# Fitting a minibinder to a DUF551 protein

How does a small helical protein grip a patch of strands and loops where charged, polar and greasy side chains lie close together? Burying a greasy group can pay, but burying a polar one is costly unless it finds a partner. That is the problem posed by this DUF551 domain-containing protein from Morganella morganii.

The target sequence: MNTNMVRLRKDTAPGRPEFAADCRTRHRQKEMKMEWIKCSEKMPEDRSGVLLWDADIEEVISGHYSHKTQLFYHHGHLIENEITHWCMPPQPPDGG

The 79-residue starting binder: QKKKKKLIFSKKLFLDMFEEMIDDMQKYYGISKSKYEKYKKILYEKFEKNIKLVEKSDEEAKKLLKSMRRELDRMMENQ

Predicted structure:
Amino acid sequence: MNTNMVRLRKDTAPGRPEFAADCRTRHRQKEMKMEWIKCSEKMPEDRSGVLLWDADIEEVISGHYSHKTQLFYHHGHLIENEITHWCMPPQPPDGG
Amino acid sequence: QKKKKKLIFSKKLFLDMFEEMIDDMQKYYGISKSKYEKYKKILYEKFEKNIKLVEKSDEEAKKLLKSMRRELDRMMENQ
């Protein structure tokens, strides 16, 4: 018998097996697609690195939104053009 | 705070933007602490010399912001 297997079965004290199942279930439900989010509907979290749609030049640029200044920035540069959408960037590659 | 709108570059906004630029510079480029402090001082001195222009008009504030950005670019070249 395993001494470390104190299956205390306190069964009345279940709870342990669900941990794994819950993890997978939540992951599947949160299918985060790279969807453009309209700035008119929601702004990015403060200083979060995001992709921005610059409607004036019709290009995607990287940057962040500052809640303090209510402006968008790219590597220290103020973005003066109209940013209409944003989205979270993809996860970095695993082969790092 | 009631007046507002009128100036897109209030003193407070400009200082906040300046802080964002400096923090991004340190974070993104990873310059040495010694260079960071040196260049931060240069940028603050430029700002202090020109703060009255920022309060004067949005166009002068834009010119100052562009000038400070050029200085940031110059600092990056020295890495």

All structures and binding effects here come from computation, with nothing tested at the bench. Each step makes one or more swaps in the current lead, the best binder so far, and is judged against it. The lead changes only where stated.

## E20S and M21Q

What do two polar replacements in helix 1 do? They are predicted to be deleterious. Neither this variant nor the start settles into a reliable position on the target, so contacts cannot explain the difference.

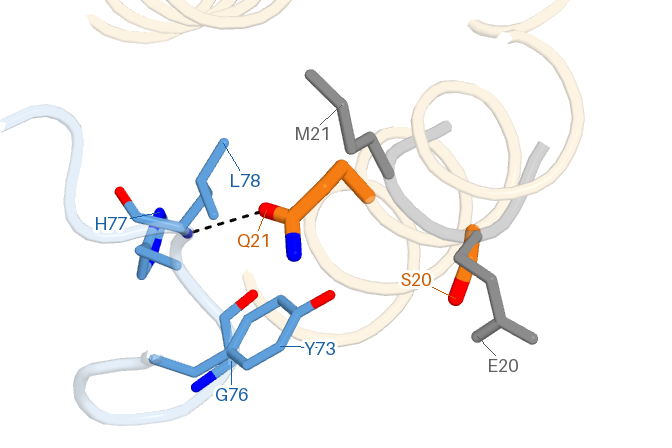
E20S and M21Q near target Tyr73, Gly76 and Leu78, with old side chains gray, new ones orange and target residues blue. In every panel, a dashed line is a polar contact in that particular model; the text goes by what most predictions agree on, which may be fewer bonds.

## K2R

Does trading one positive side chain for another in the N-terminal loop matter? Computed binding goes up. A credible complex now appears, with Arg2 forming a salt bridge to target Asp56. Arginine's broad guanidinium group pairs well with a carboxylate, which may help. K2R enters the current lead.

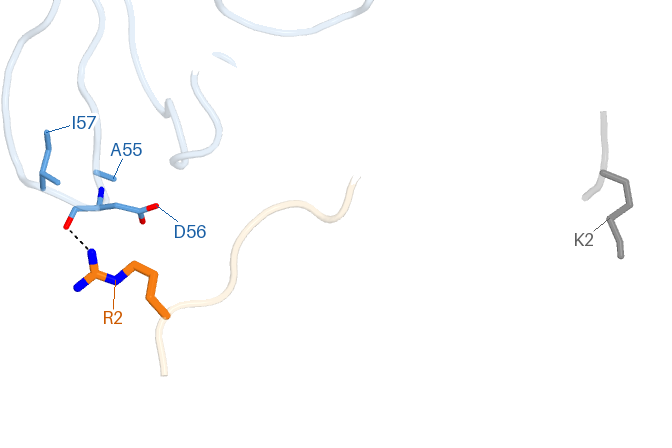
K2R beside target Ala55, Asp56 and Ile57.

## E20W and Y28H

How does helix 1 take two new aromatic rings? The variant ranks far worse, and its placement becomes uncertain. In the lead, binder Glu20 forms a salt bridge with target Arg47 and hydrogen bonds with His64 and Ser66, while binder Tyr28 rests on target His75. Tryptophan cannot reproduce that charged network, though either swap could contribute.

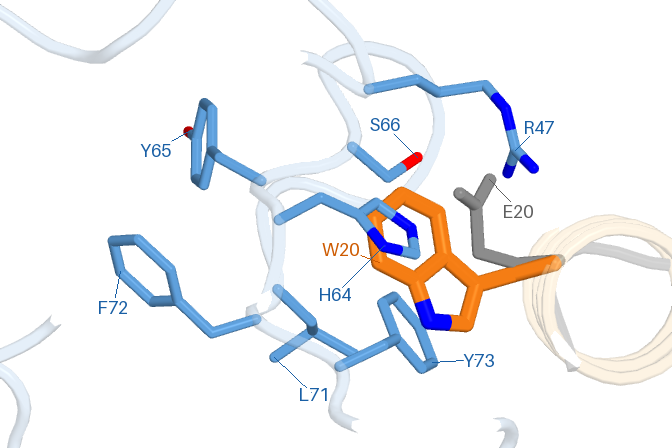
E20W near target Arg47, His64, Ser66 and Tyr73.

## E20W and M21Y

What if Trp20 comes with a tyrosine next door? Computed binding falls steeply, with no dependable docking. Besides removing Glu20's charge, this puts a rigid ring where flexible Met21 lies against target Tyr73 and Gly76, possibly crowding the interface.

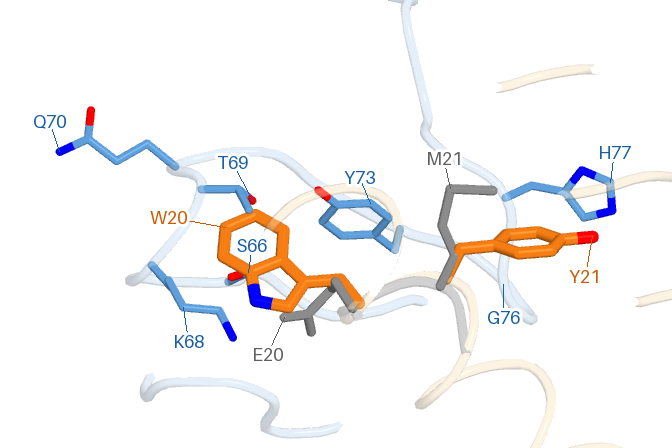
E20W and M21Y near target Ser66, Tyr73 and Gly76.

## M17I and L72A

What follows from a branched side chain in helix 1 and a smaller one in helix 3? The pair is predicted to be strongly beneficial, and both join the current lead. Ile17 keeps methionine's contacts with target Thr69 and Leu71, while target Leu78 passes to binder Met21. Binder Glu20 stops packing on target His64, and binder Tyr28 leaves target His75.

Stiffer isoleucine may fit at a lower entropic cost. Position 72 makes no lasting target contact before or after, but could affect the fold, so the credit cannot be divided.

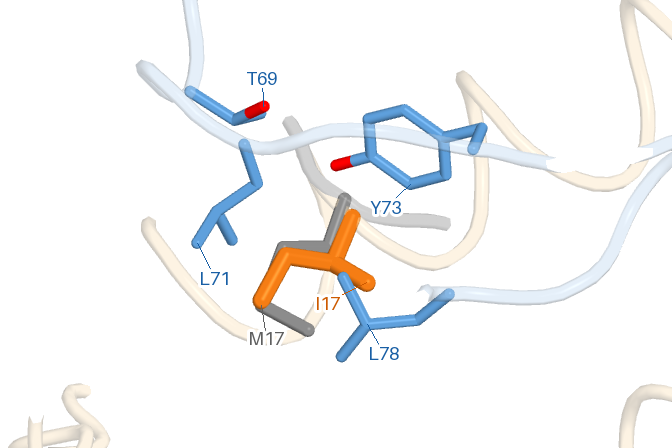
M17I among target Thr69, Leu71, Tyr73 and Leu78.

## M21L and Y28I

How do two aliphatic replacements in helix 1 fare? The design ranks better and becomes the current lead. Leu21 covers the same target residues as methionine: Tyr73, Gly76, His77 and Leu78. Ile28 reaches target His75, which tyrosine had left. Either a less floppy side chain at 21 or the restored contact could account for the gain.

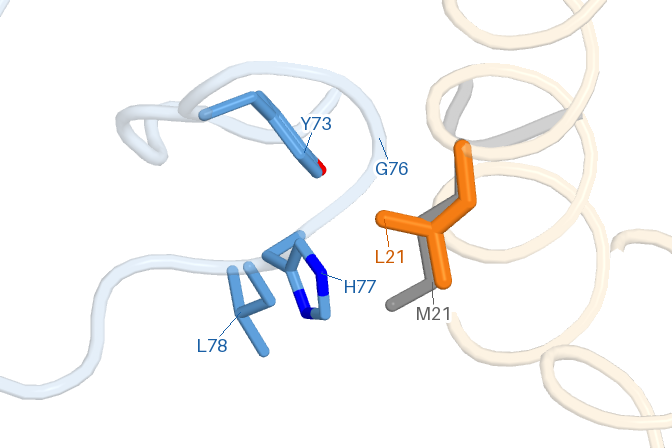
M21L against target Tyr73, Gly76, His77 and Leu78.

## R2N and I17W

What about a neutral amide at 2 and a large ring at 17? They are predicted to be very harmful, and the binding mode is no longer clear. Binder Arg2 only grazes target Asp56 in the lead, so the likelier cause is tryptophan overfilling Ile17's place against target Thr69 and Leu71.

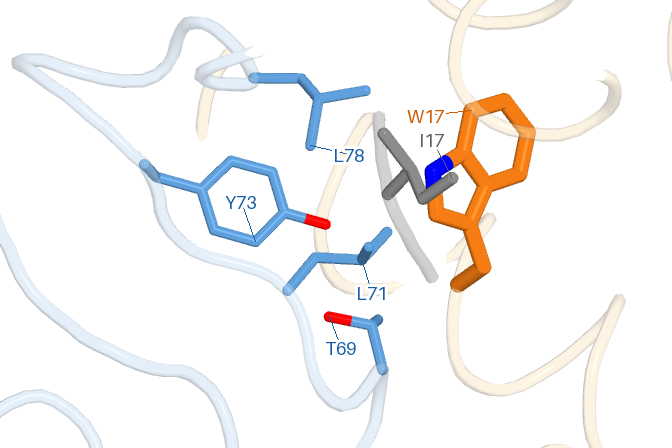
I17W near target Thr69, Leu71 and Leu78.

## K3R and K52H

Do swaps in the N-terminal loop and helix 2 register? These are predicted to be neutral. Neither position holds on to the target, before or after. Binder Glu20 loses its hydrogen bond to target His64, suggesting that this bond is dispensable.

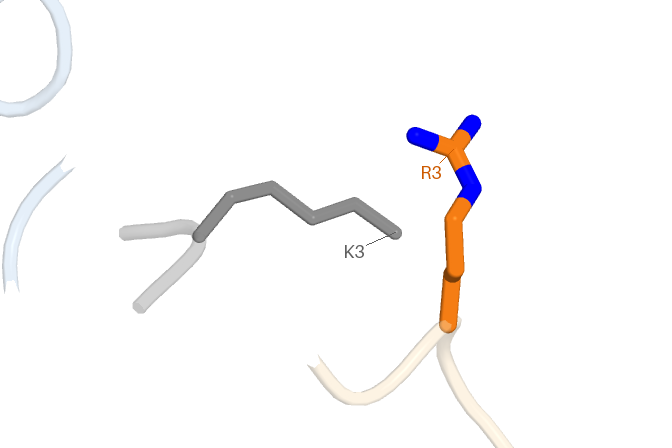
K3R, with no target residue close enough to draw.

## E20L and D24Q

What happens when helix 1 gives up two acids? Computed binding drops sharply, leaving no trustworthy complex. Leucine cannot take over Glu20's polar bonds, and the longer glutamine may spoil Asp24's hydrogen bond to the backbone of target Gly76.

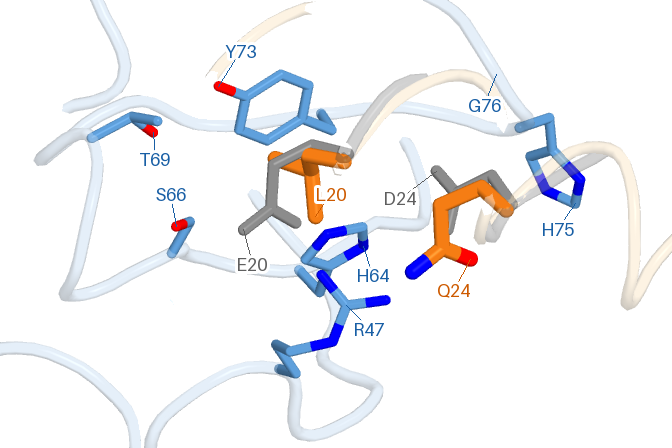
E20L and D24Q near target Arg47, His64 and Gly76.

## E20K and R69P

How does a charge reversal in helix 1 combine with proline in helix 3? The result ranks far worse and cannot be placed with confidence. Lys20 would face the like charge of target Arg47. Proline may kink the helix, and it removes binder Arg69's hydrogen bonds to target His77 and the Gly76 backbone. Either could be enough.

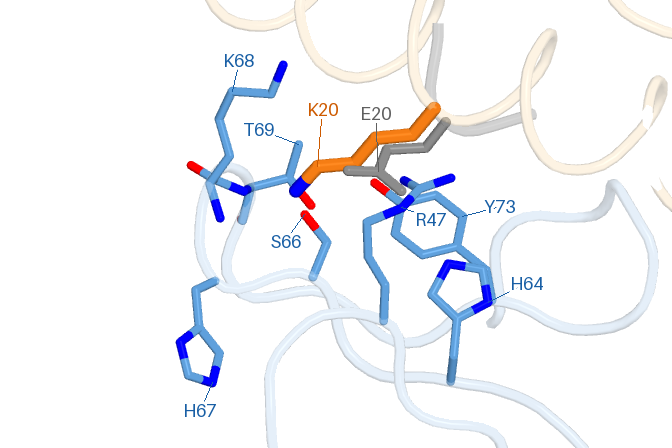
E20K near target Arg47, His64 and Ser66.

## L13Q and D23Q

What do two glutamines in helix 1 bring? They are predicted to be harmful. Binder Leu13 leans on target Thr69, a contact that Gln13 does not keep. Position 23 just brushes target Arg47 either way, so lost packing is a plausible cause, though the lost negative charge may count too.

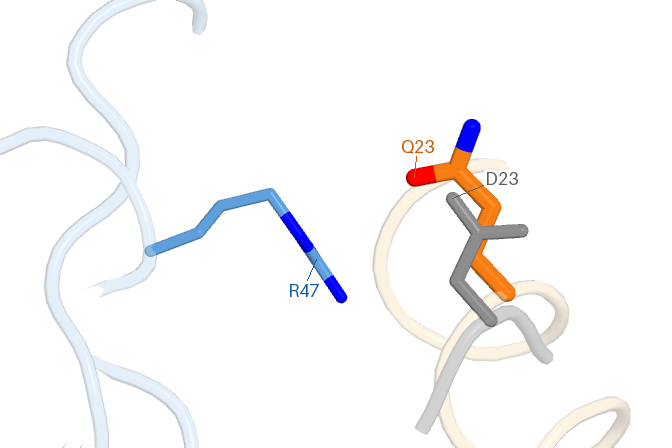
D23Q beside target Arg47.

## I51E

Does it matter if an isoleucine in helix 2 becomes an acid? The swap is predicted to be harmless, though no improvement. Neither side chain engages the target, which probably explains the indifference.

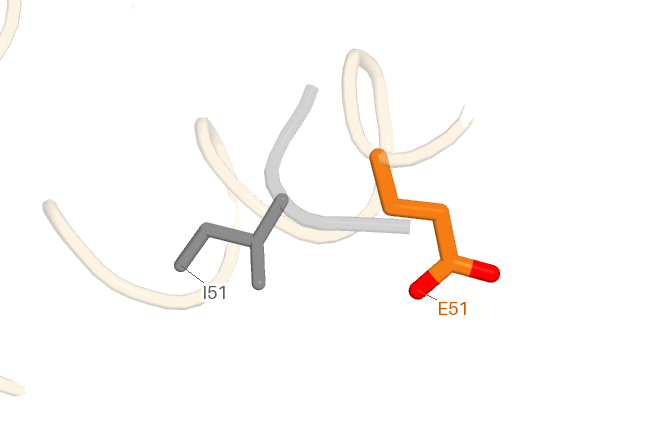
I51E, with no target residue within drawing range.

## K3R and L7F

How does the N-terminal loop take two larger side chains? Computed binding goes down. Phe7 keeps leucine's contact with target Leu71 and adds Leu78 and Glu80, while Arg3 skims target Glu82. However, binder Asp16 loses its salt bridge to target Lys68. Since K3R was tolerated earlier, the ring may be shifting the binder: more contact need not mean a better fit.

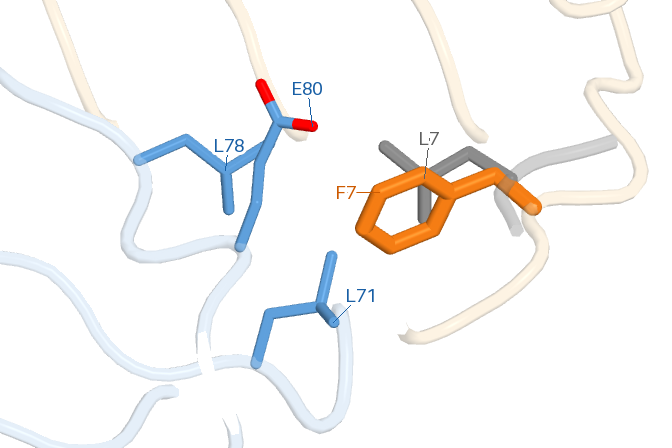
L7F beside target Leu71, Leu78 and Glu80.

## R2V and E20L

What if positions 2 and 20 both turn greasy? The variant ranks worse. Val2 gives up the light touch on target Asp56. Leu20 lies against target Arg47, Ser66, Thr69 and Tyr73, and binder Asp24 gains a hydrogen bond to target His64, but these apparently do not repay the lost polar bonds of Glu20. The complex survives, so E20L alone seems insufficient to explain the collapse seen with D24Q.

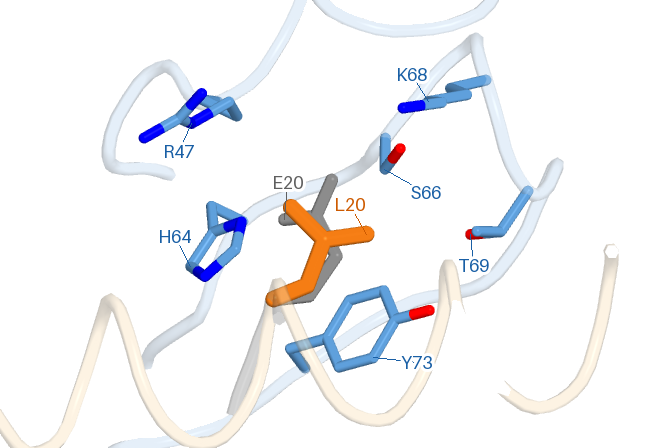
E20L among target Arg47, Ser66, Thr69 and Tyr73.

## L21T

Is a smaller, more polar residue suited to this spot in helix 1? It is predicted to be deleterious. Thr21 still meets target Tyr73 and Gly76 but loses His77 and Leu78, and binder Asp16's salt bridge to target Lys68 disappears. This lone swap suggests that leucine's nonpolar reach matters.

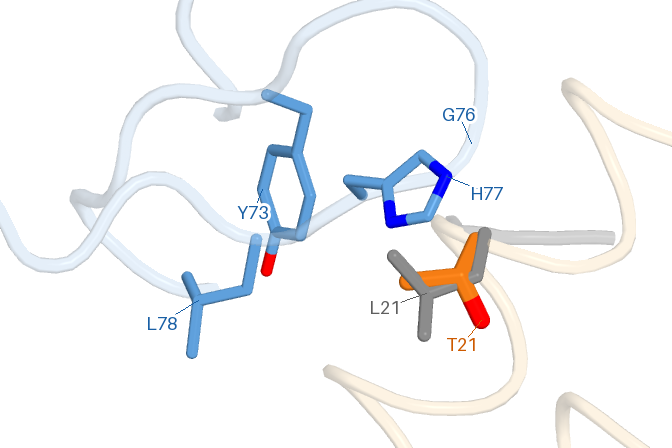
L21T near target Tyr73, Gly76, His77 and Leu78.

## K4D and R69A

What comes of removing positive charges from the N-terminal loop and helix 3? Computed binding declines. Asp4 loses lysine's contact with target Glu80, perhaps through repulsion, and Ala69 cannot make arginine's hydrogen bonds to target Gly76 and His77. The bridge from binder Asp16 to target Lys68 also goes, leaving several possible causes.

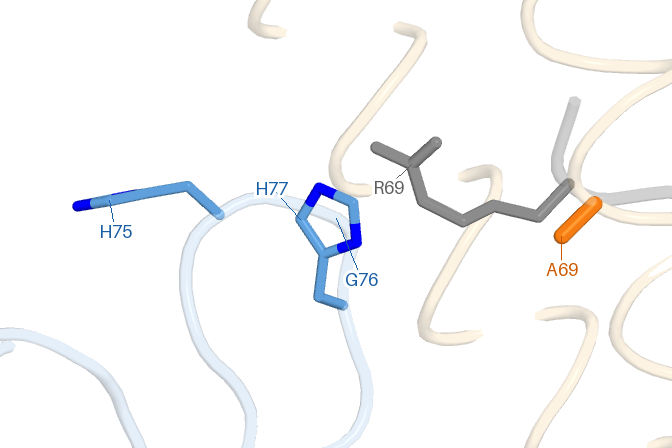
R69A near target His75, Gly76 and His77.

## M25Y and D58N

How do a ring in helix 1 and an amide in helix 3 perform? Together they rank worse. Position 58 stays off the target, and Tyr25 loses methionine's faint contact with target Gly76. Binder Asp24 also lets go of Gly76, which may outweigh the relief of binder Lys27 no longer sitting near the like charge of target Arg47.

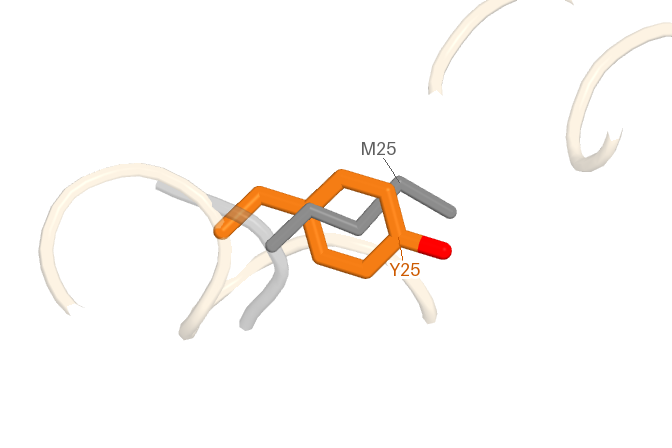
M25Y, with no target residue near enough to show.

## R2K and K4R

What if arginine and lysine trade places in the N-terminal loop? The exchange is predicted to be neutral. Lys2 leaves target Asp56, while Arg4 lightly touches target Asp56, Glu80 and Asn81 in place of lysine's firmer contact with Glu80. One arginine may be standing in for the other.

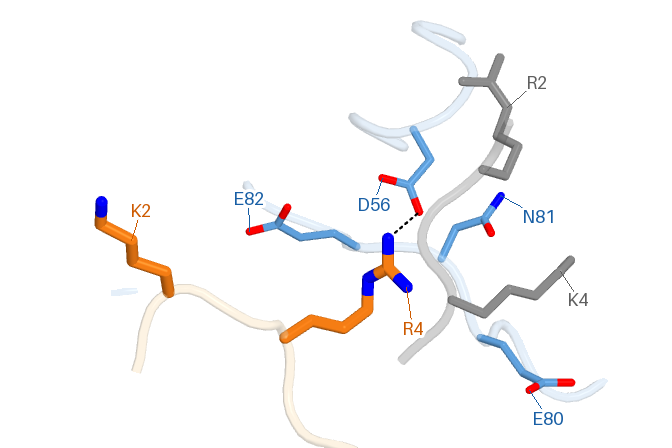
R2K and K4R near target Asp56, Glu80 and Asn81.

## I17Y and K62Q

What do tyrosine in helix 1 and glutamine in helix 3 do? They are predicted to be severely deleterious, with no well-defined complex. Tyr17 may be too bulky against target Thr69 and Leu71, as suspected for tryptophan, but Gln62 also forfeits lysine's salt bridge to target Glu80.

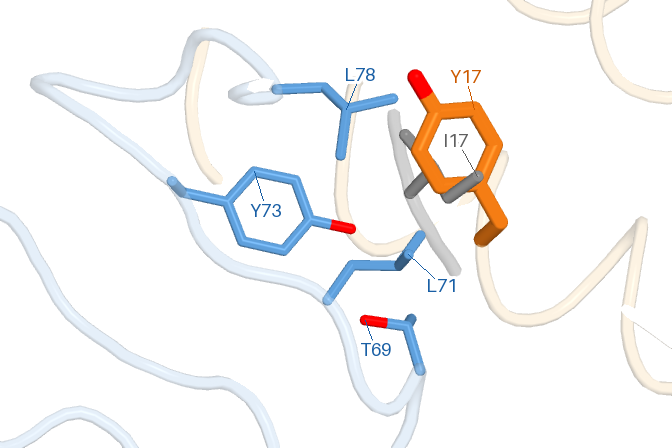
I17Y near target Thr69, Leu71 and Leu78.

## The design with K2R, M17I, M21L, Y28I and L72A

The best design overall ranks far better than the start and has a confidently predicted interface: QRKKKKLIFSKKLFLDIFEELIDDMQKIYGISKSKYEKYKKILYEKFEKNIKLVEKSDEEAKKLLKSMRREADRMMENQ

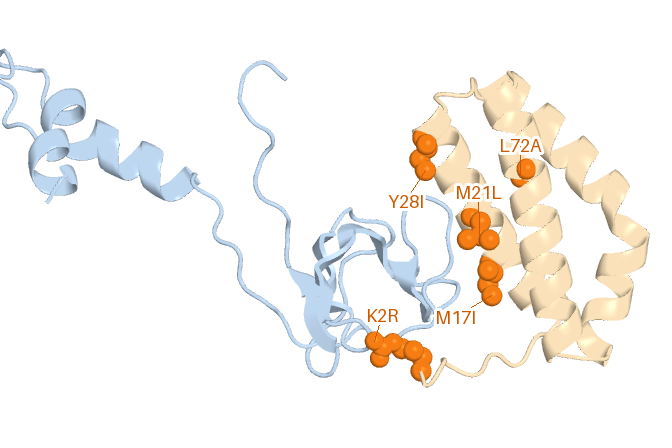
The whole final complex, with the target pale blue, the binder pale orange and changed side chains as orange spheres.

What does this target want? The predictions favor medium-sized aliphatic side chains along binder helix 1: Leu13 on target Thr69, Ile17 on Thr69 and Leu71, Leu21 across Tyr73 and Gly76 to Leu78, and Ile28 on His75. From the binder's loop, Lys5 and Leu7 also cover target Leu71.

Around this packing, they favor matched polar partners. Binder Glu20 serves target Arg47 and Ser66, binder Asp16 pairs with target Lys68, and binder Asp24 and Arg69 bond to the target's Gly76 backbone, with Arg69 also holding His77. Binder Lys62 and Lys4 meet target Glu80, and an arginine near target Asp56 appears useful.

The predictions argue against aromatic rings at binder positions 7, 17, 21 and 25, polar replacements at 13 and 21, and removing Glu20 or Arg69. Most of these warnings rest on paired swaps, so they apply more surely to the combinations than to any single residue.